# Side-chain substitutions in a minibinder against a Brevundimonas aspartic protease

The target is a retropepsin-like aspartic protease from Brevundimonas.

Target sequence: MGPEIWVSGPIIQIGMSGPGEASESLEALIDTGASTICIDRRVALRLGLQSVDQTTMEVADGSRIPSTIYAARVTIPELGFNDWERVAAIEMEHPSNRVLLGRSFLRHFITSYNGRDARFHYHRLGPPIYEDWDG

Starting binder sequence: QSLSSSKALKITAEIDPDGNLTLKSKNKELKLSFSEELKSLPIDVKKAFRFKSDDGSMEVNLFIYEDENVGILEFKSGKLYAADIKYLKR

Predicted structure:
């Protein structure tokens, strides 16, 4: 039984939703500089995401700011990914439809980037995520 | 691009009059005993409770919000689920 391998471009289309039926289509980037999955706080508000934690985040100037952690369902067809994840809400300068896939997401993969063809390759680490309870 | 997924993971969280929790999904049921009320709450969380399985192998936090009919389950593994909450009466 071989490990599963996925491939994506540098801009990754994802779906995000909260506990209700509302969903949004968003564009994501791999960002090893981020500790978590990061979204614009306007996305959290539009989707009615529910908080599960609070943290502090270090920004570029070295200061630390508070950030709310929400539960969000994240769907990534290119990676066969469909799971509830923790997402940190930050204030972004760019349009609110941008997502950063940080280290909390990446820790489940060996990820490599081939700069010649602009493709990320993903090899999942550890046992498959079993939805013990759902299946 | 639209996603062709089945309905989102639907979990019903039933809280009985004694404060114990039963989680139900389409073909599974999990019973958990009340363990403690969590005192340090994330923003907008109204109440949070911890439950444990009889053998101690599973531990779940339930976060309850302004709309007390919807909650978030957080398993010790870090796994999250949305749940519809039902409060059973005697």
């Amino acid at each position: 039984m071989g490990p599963e391998i996925w491939v994506s471009g540098p801009i990754i289309q994802i779906g995000m939703s909260g506990p209700g039926e509302a969903s949004e289509s968003l564009e994501a980037l791999i960002d090893t500089g981020a500790s978590t999955i990061c979204i614009d706080r306007r996305v959290a508000l539009r989707l009615g995401l529910q908080s599960v934690d609070q943290t502090t985040m270090e920004v570029a100037d070295g200061s630390r700011i508070p950030s709310t952690i929400y539960a969000a369902r994240v769907t990534i067809p290119e990676l066969g990914f469909n799971d509830w994840e923790r997402v940190a809400a930050i204030e972004m300068e760019h349009p609110s439809n941008r997502v950063l896939l940080g280290r909390s997401f990446l820790r489940h993969f060996i990820t490599s980037y081939n700069g010649r063809d602009a493709r990320f390759h993903y090899h999942r680490l550890g046992p498959p995520i079993y939805e013990d309870w759902d299946g | 691009q639209s996603l062709s997924s089945s309905k989102a993971l639907k979990i019903t969280a039933e809280i009985d009059p004694d404060g114990n929790l039963t989680l139900k999904s389409k073909n599974k049921e999990l019973k958990l005993s009340f363990s403690e009320e969590l005192k340090s709450l994330p923003i907008d969380v109204k109440k949070a409770f911890r439950f444990k399985s009889d053998d101690g192998s599973m531990e779940v936090n339930l976060f309850i919000y302004e709309d007390e009919n919807v909650g978030i389950l957080e398993f010790k593994s870090g796994k999250l689920y949305a749940a519809d909450i039902k409060y059973l009466k005697r």

All structures and binding outcomes described here are computational predictions, and none comes from an experiment.

## 1. L9→V, V45→T, G78→N and L80→F

In the starting binder, which serves as the first reference, L80 rests against target A71 and R86, and the G78 backbone hydrogen-bonds to R86. Binder L9 grazes target R73, W84 and D134, and V45 grazes target S51. With L9→V, V45→T, G78→N and L80→F in place, the binder is predicted to fall far below the reference. No reliable complex emerges. Phenylalanine may be too bulky at position 80, but its effect cannot be separated from the others.

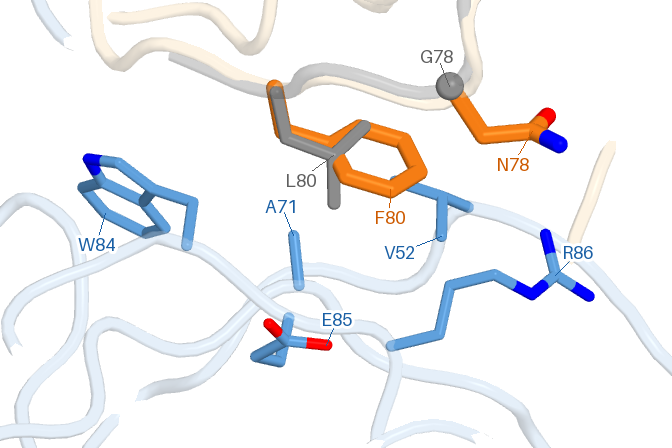
L80→F and G78→N near target A71, W84 and R86, with old side chains in gray, new ones in orange and target residues in blue. Only one of the repeated predictions is pictured each time, with dashes for its possible hydrogen bonds; only those that persist from model to model count as bonds in the text.

## 2. I43→P

Binder I43, in a loop, lies against target Q54 and T68 and hydrogen-bonds through its backbone to target S51. Relative to the reference, I43→P is predicted to favor complex formation. Proline keeps these contacts, and binder Y81 gains a hydrogen bond to target D132. The ring plausibly stiffens the loop in a shape that already fits. This mutant becomes the reference.

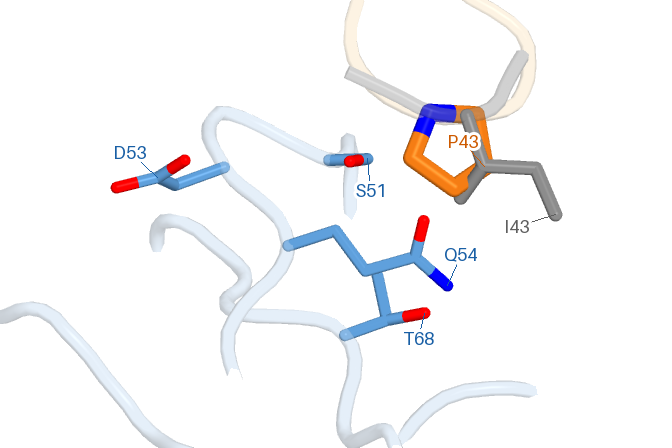
I43→P beside target S51, D53, Q54 and T68.

## 3. L3→E, L30→I and A82→P

Binder L30 and A82, both in strands, meet target W133 and W84 respectively, while L3 has no lasting partner. The modeled substitutions, L3→E, L30→I and A82→P, appear to enhance binding. I30 and P82 meet the same tryptophans and E3 stays clear of the target, so the contacts do not explain the gain; binder S77 even loses its contact with target Y130. All three substitutions are carried forward.

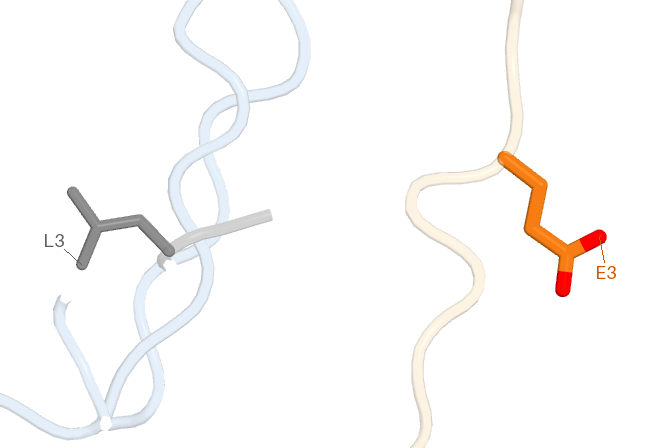
L3→E, with the old binder laid onto the new pose and no target residue near enough to draw.

## 4. I30→L and V45→F

Binder I30 sits against target W133, and V45 only brushes target S51. With I30→L and V45→F in place, the binder is expected to underperform the reference severely, and it cannot be placed on the target with confidence. Since earlier designs accommodate leucine at position 30, suspicion falls on F45, whose ring may crowd the loop facing S51.

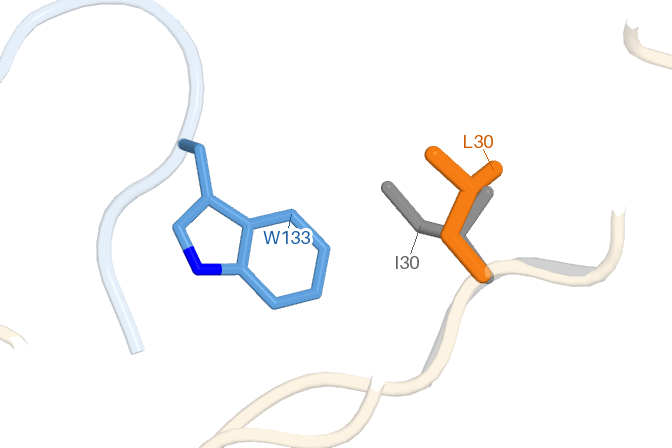
I30→L beside target W133, with the mutant laid onto the earlier pose.

## 5. A8→G, N61→S and K76→S

Binder A8, N61 and K76 make no persistent target contact in the reference. Relative to that design, A8→G, N61→S and K76→S are predicted to strongly disfavor complex formation. The binder's placement becomes uncertain, and no direct contact accounts for this. Added loop flexibility at position 8 or lost positive charge at position 76 could contribute.

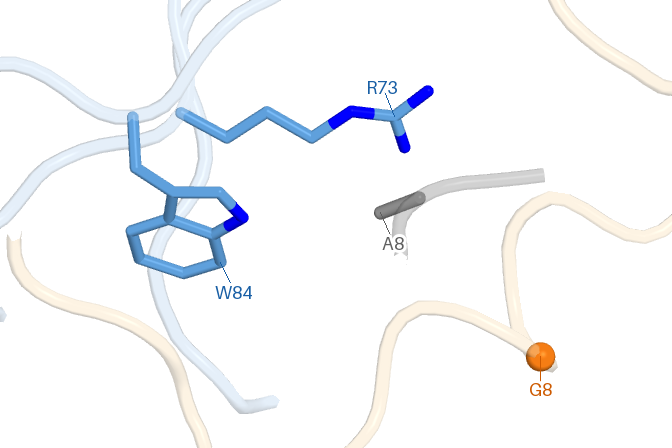
A8→G near target R73 and W84, with the mutant laid onto the earlier pose.

## 6. I11→V and N61→S

Binder I11, in the first strand, touches target W133, whereas N61 has no regular partner. The modeled pair, I11→V and N61→S, appears to enhance binding. The smaller valine still reaches W133, and binder L80 gains contact with target W84. Binder D44 now hydrogen-bonds to target S51, replacing the bond from the P43 backbone. These distant changes suggest a subtle resettling that cannot be assigned to either substitution. Both enter the reference, which also makes N61→S a less likely cause of the loss in mutant 5.

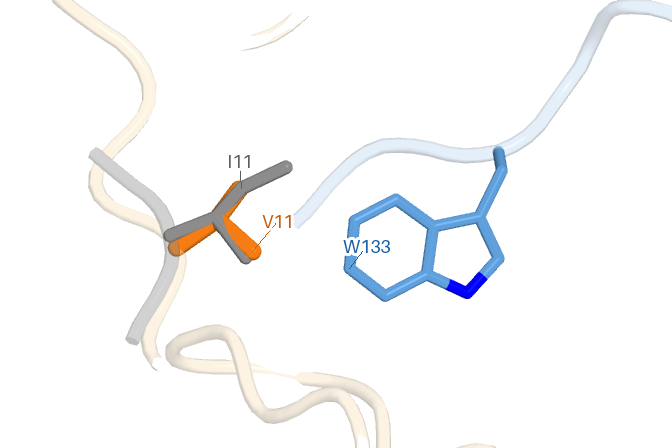
I11→V beside target W133.

## 7. A8→L, P43→K and D44→N

Binder P43 lies against target Q54 and T68, D44 hydrogen-bonds to target S51, and A8 skims target R73. With A8→L, P43→K and D44→N in place, the binder is predicted to underperform the reference. L8 now leans on target R73 and N82, and the K43 backbone bonds to S51. However, position 43 loses its packing and N44 holds no stable contact, losses that probably outweigh the gains.

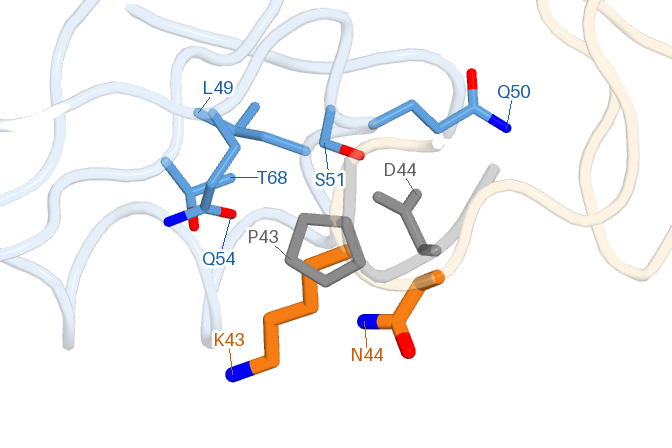
P43→K and D44→N near target Q50, S51, Q54 and T68.

## 8. S40→N and K76→S

Binder S40 and K76 occupy loops and do not consistently touch the target. Relative to the reference, S40→N with K76→S is computed to disfavor complex formation sharply, leaving no dependable binding mode. The contacts offer no explanation. Because K76→S also occurs in mutant 5, the lysine may support the fold or attract the target's acidic residues from a distance, although neither mutant isolates it.

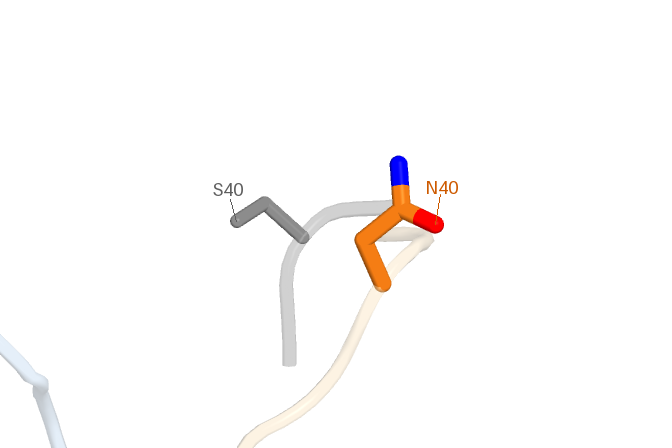
S40→N, with the mutant laid onto the earlier pose and no target residue within drawing range.

## 9. Y65→W and I72→V

Binder Y65 rests on target Q50 and hydrogen-bonds to the backbone of target S51, while I72 covers target V52 and A71. The modeled changes, Y65→W and I72→V, appear to impair binding greatly, and the complex is poorly defined. Tryptophan is larger and lacks the tyrosine hydroxyl, and valine offers the hydrophobic patch less surface; either could be responsible.

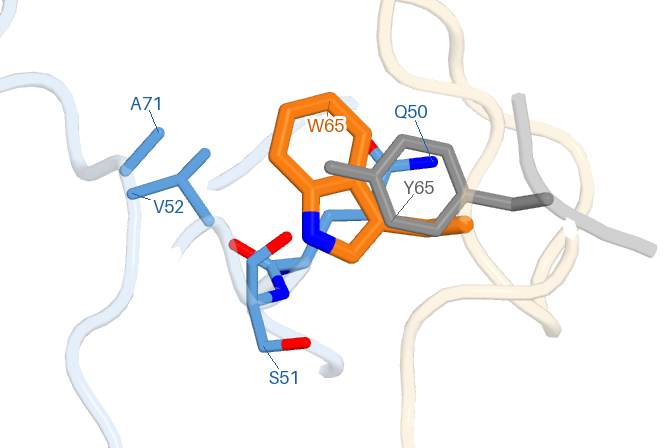
Y65→W near target Q50, S51, V52 and A71, with the mutant laid onto the earlier pose.

## 10. Y65→K

Here binder Y65, the partner of target Q50 and S51, changes alone. With Y65→K in place, the binder is predicted to perform far worse than the reference, with no trustworthy pose. A flexible, charged chain probably cannot replace a ring that both packs and holds a hydroxyl toward the target backbone. The same reading fits the tryptophan mutant.

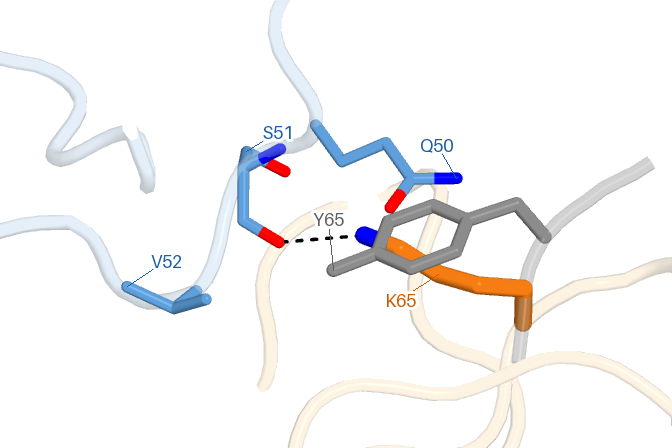
Y65→K beside target Q50, S51 and V52.

## 11. P42→G and L80→V

Binder P42 lies along target S51, V52 and D53, and L80 nestles among target A71, W84, E85 and R86. Relative to the reference, P42→G and L80→V are expected to disfavor complex formation heavily. No convincing arrangement of the two proteins results. Both substitutions remove nonpolar surface from the interface, and glycine may also loosen the loop, but their shares are unresolved.

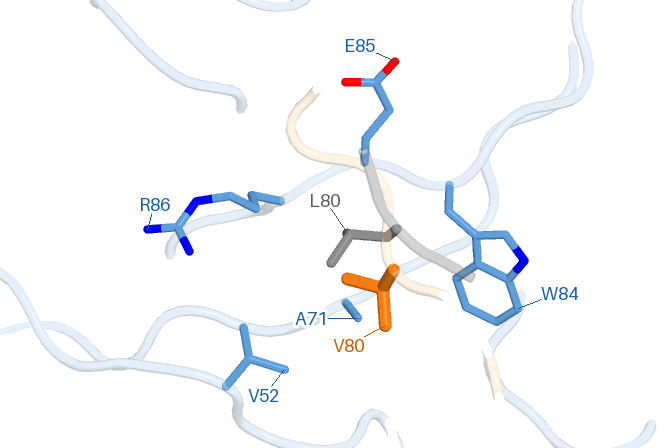
L80→V among target V52, A71, W84, E85 and R86.

## 12. D84→E

Binder D84 belongs to the same strand as L80 but has no sustained target contact. What is modeled is D84→E, and it appears to leave binding essentially unaffected. Glutamate likewise finds no partner, and it preserves the charge, which probably explains the tolerance. The reference keeps aspartate.

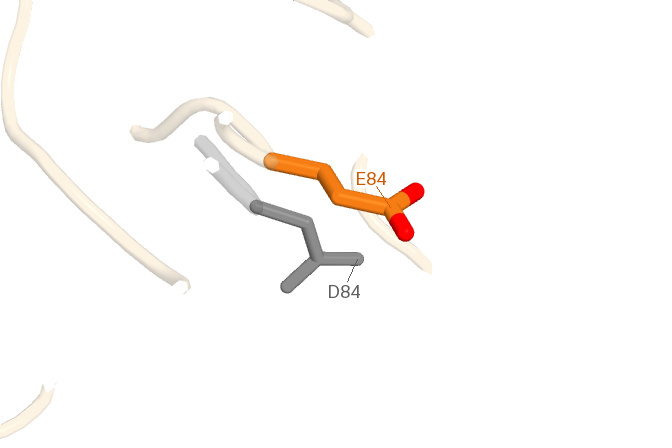
D84→E, with no target residue close enough to show.

## 13. V11→L, A48→V, F51→Y and V70→A

Binder V11 contacts target W133 and V70 lightly touches target Q50, while A48 and F51 have no regular target partners. With V11→L, A48→V, F51→Y and V70→A in place, the binder is predicted to outperform the reference. Of the new residues, only L11 steadily meets the target, again at W133. Binder S25 gains a hydrogen bond to that tryptophan, and the bonding to target S51 passes from binder D44 back to the P43 backbone. Leucine may seat the indole better, though it is not tested alone. All four substitutions join the reference.

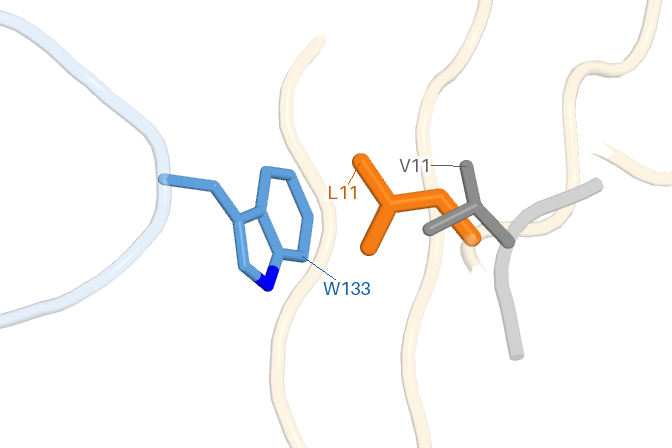
V11→L beside target W133.

## 14. I30→L

Binder I30 is among the side chains surrounding target W133. Relative to the reference, I30→L seems to leave predicted complex formation about the same. Leucine keeps the contact, although binder S25 loses its hydrogen bond to W133. Either isomer apparently serves, which further implicates V45→F in mutant 4. The reference retains isoleucine.

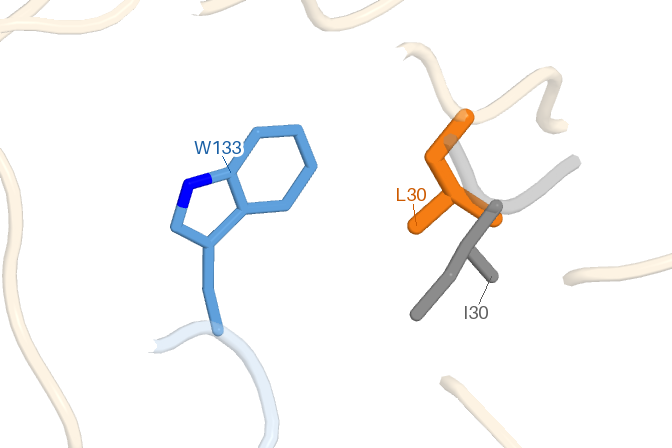
I30→L next to target W133.

## 15. K28→R, E59→M, F75→Q and K79→I

Binder K28 and F75 flank target W133, with F75 also reaching target D132. Binder K79 forms a salt bridge with target D83, and E59 has no lasting contact. The modeled set, K28→R, E59→M, F75→Q and K79→I, appears to impair binding severely. The binder shifts, R28 and Q75 only graze the W133 region, and I79 has no partner, although binder S25 gains a hydrogen bond to target D134. Loss of the salt bridge and of aromatic packing are both plausible causes.

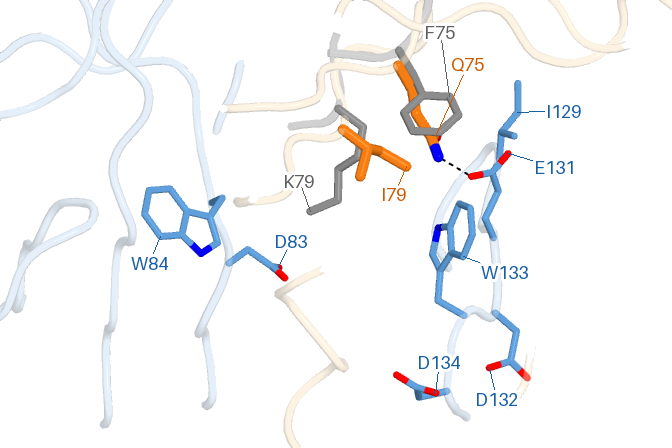
K79→I and F75→Q near target D83, E131, D132 and W133.

## 16. K79→E

This mutant reverses only the charge of binder K79, the partner of target D83. With K79→E in place, the binder is predicted to trail the reference by a wide margin, and no credible complex is obtained. Glutamate cannot form the salt bridge and is probably repelled by D83, supporting a need for positive charge here.

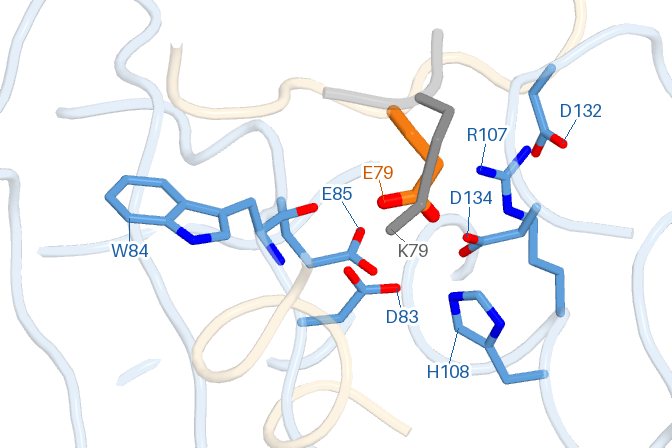
K79→E near target D83, E85, R107 and D134, with the mutant laid onto the earlier pose.

## 17. P42→W, V45→N and K79→N

Binder P42 lines target S51 to D53, V45 brushes target S51, and K79 pairs with target D83. Relative to the reference, P42→W, V45→N and K79→N are computed to strongly disfavor complex formation. The binding mode is left uncertain. Neutral asparagine cannot supply the salt bridge, and tryptophan may not fit the space occupied by proline, so the loss may have several causes.

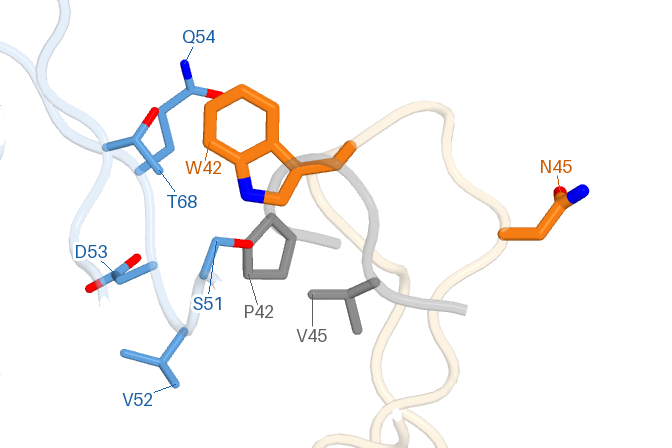
P42→W and V45→N near target S51, V52 and D53, with the mutant laid onto the earlier pose.

## 18. F63→Y, F75→L and K79→H

Binder F63 touches target V52, F75 lies against target D132 and W133, and K79 bridges to target D83. What is modeled is F63→Y with F75→L and K79→H, and it appears to weaken binding greatly. In a shifted pose, Y63 keeps its contact and hydrogen-bonds to the V52 backbone, but L75 disengages and H79 moves to target I129 and Y130. Binder S25 loses its bond to W133, while P42 and L80 lose contact with target S51 and W84 respectively. The added hydrogen bond seemingly cannot offset this wider disruption.

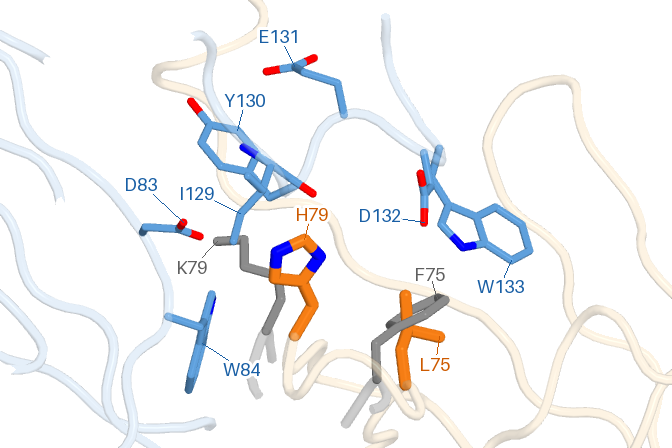
K79→H and F75→L near target D83, I129, Y130 and W133.

## 19. S6→Y, P43→F and P82→S

Binder P43 engages target S51, Q54 and T68, P82 rests on target W84, and S6 just reaches target N82. With S6→Y, P43→F and P82→S in place, the binder is predicted to fall far short of the reference. S82 still meets W84, but Y6 finds no partner and F43 merely skims S51. Binder L9 moves from target W133 to W84, and S25 loses its bond to W133. Binder P42 lets go of S51 as D44 bonds to its backbone. Disturbance of the loop at position 43 is a plausible cause, as in mutant 7, though it is not isolated.

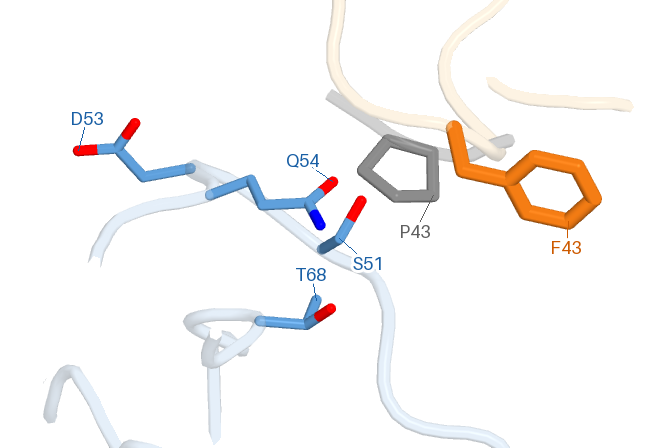
P43→F beside target S51, D53, Q54 and T68.

## What the target asks of a binder

The best design overall is mutant 13, which has a confidently modeled interface and is predicted to be far better than the start. It carries L3→E, I11→L, L30→I, I43→P, A48→V, F51→Y, N61→S, V70→A and A82→P.

Final binder sequence: QSESSSKALKLTAEIDPDGNLTLKSKNKEIKLSFSEELKSLPPDVKKVFRYKSDDGSMEVSLFIYEDENAGILEFKSGKLYPADIKYLKR

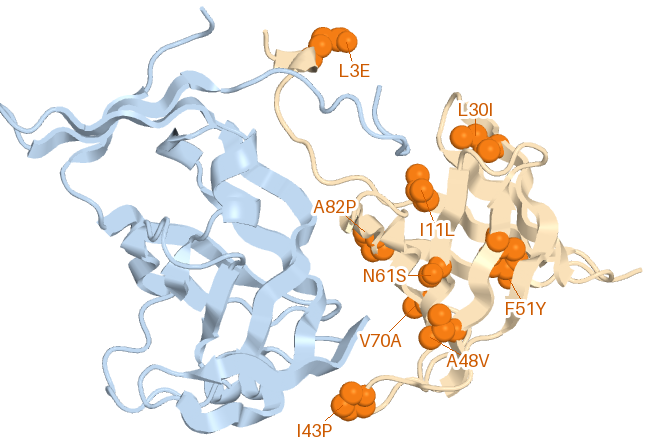
The final complex, with the target in pale blue, the binder in pale orange and side chains that differ from the start as orange spheres.

The predictions favor a largely nonpolar enclosure for target W133, built from binder L9, L11, L23, S25, K28, I30, F75 and Y81. Similar aliphatic residues are accommodated at positions 11 and 30, whereas both mutants that replace F75 fare poorly, albeit with K79 also changed.

Along target Q50 to Q54, they favor a compact binder loop with prolines at 42 and 43; I43→P is the only improvement traced to a single substitution. Beside it, the preferred design uses Y65 for both packing and a hydrogen bond, and hydrophobic F63 and I72 to cover target V52. Along target D83 to R86, it places nonpolar L80 and P82 against W84 and matches charges, with binder K79 opposite D83 and E74 opposite R86.

The clearest changes to avoid are lysine at binder position 65 and glutamate at 79. On the weaker evidence of combined substitutions, the predictions also discourage resizing P42 or L80, placing large side chains at 43, and replacing V45 or K76, even though those two have little or no direct contact with the target.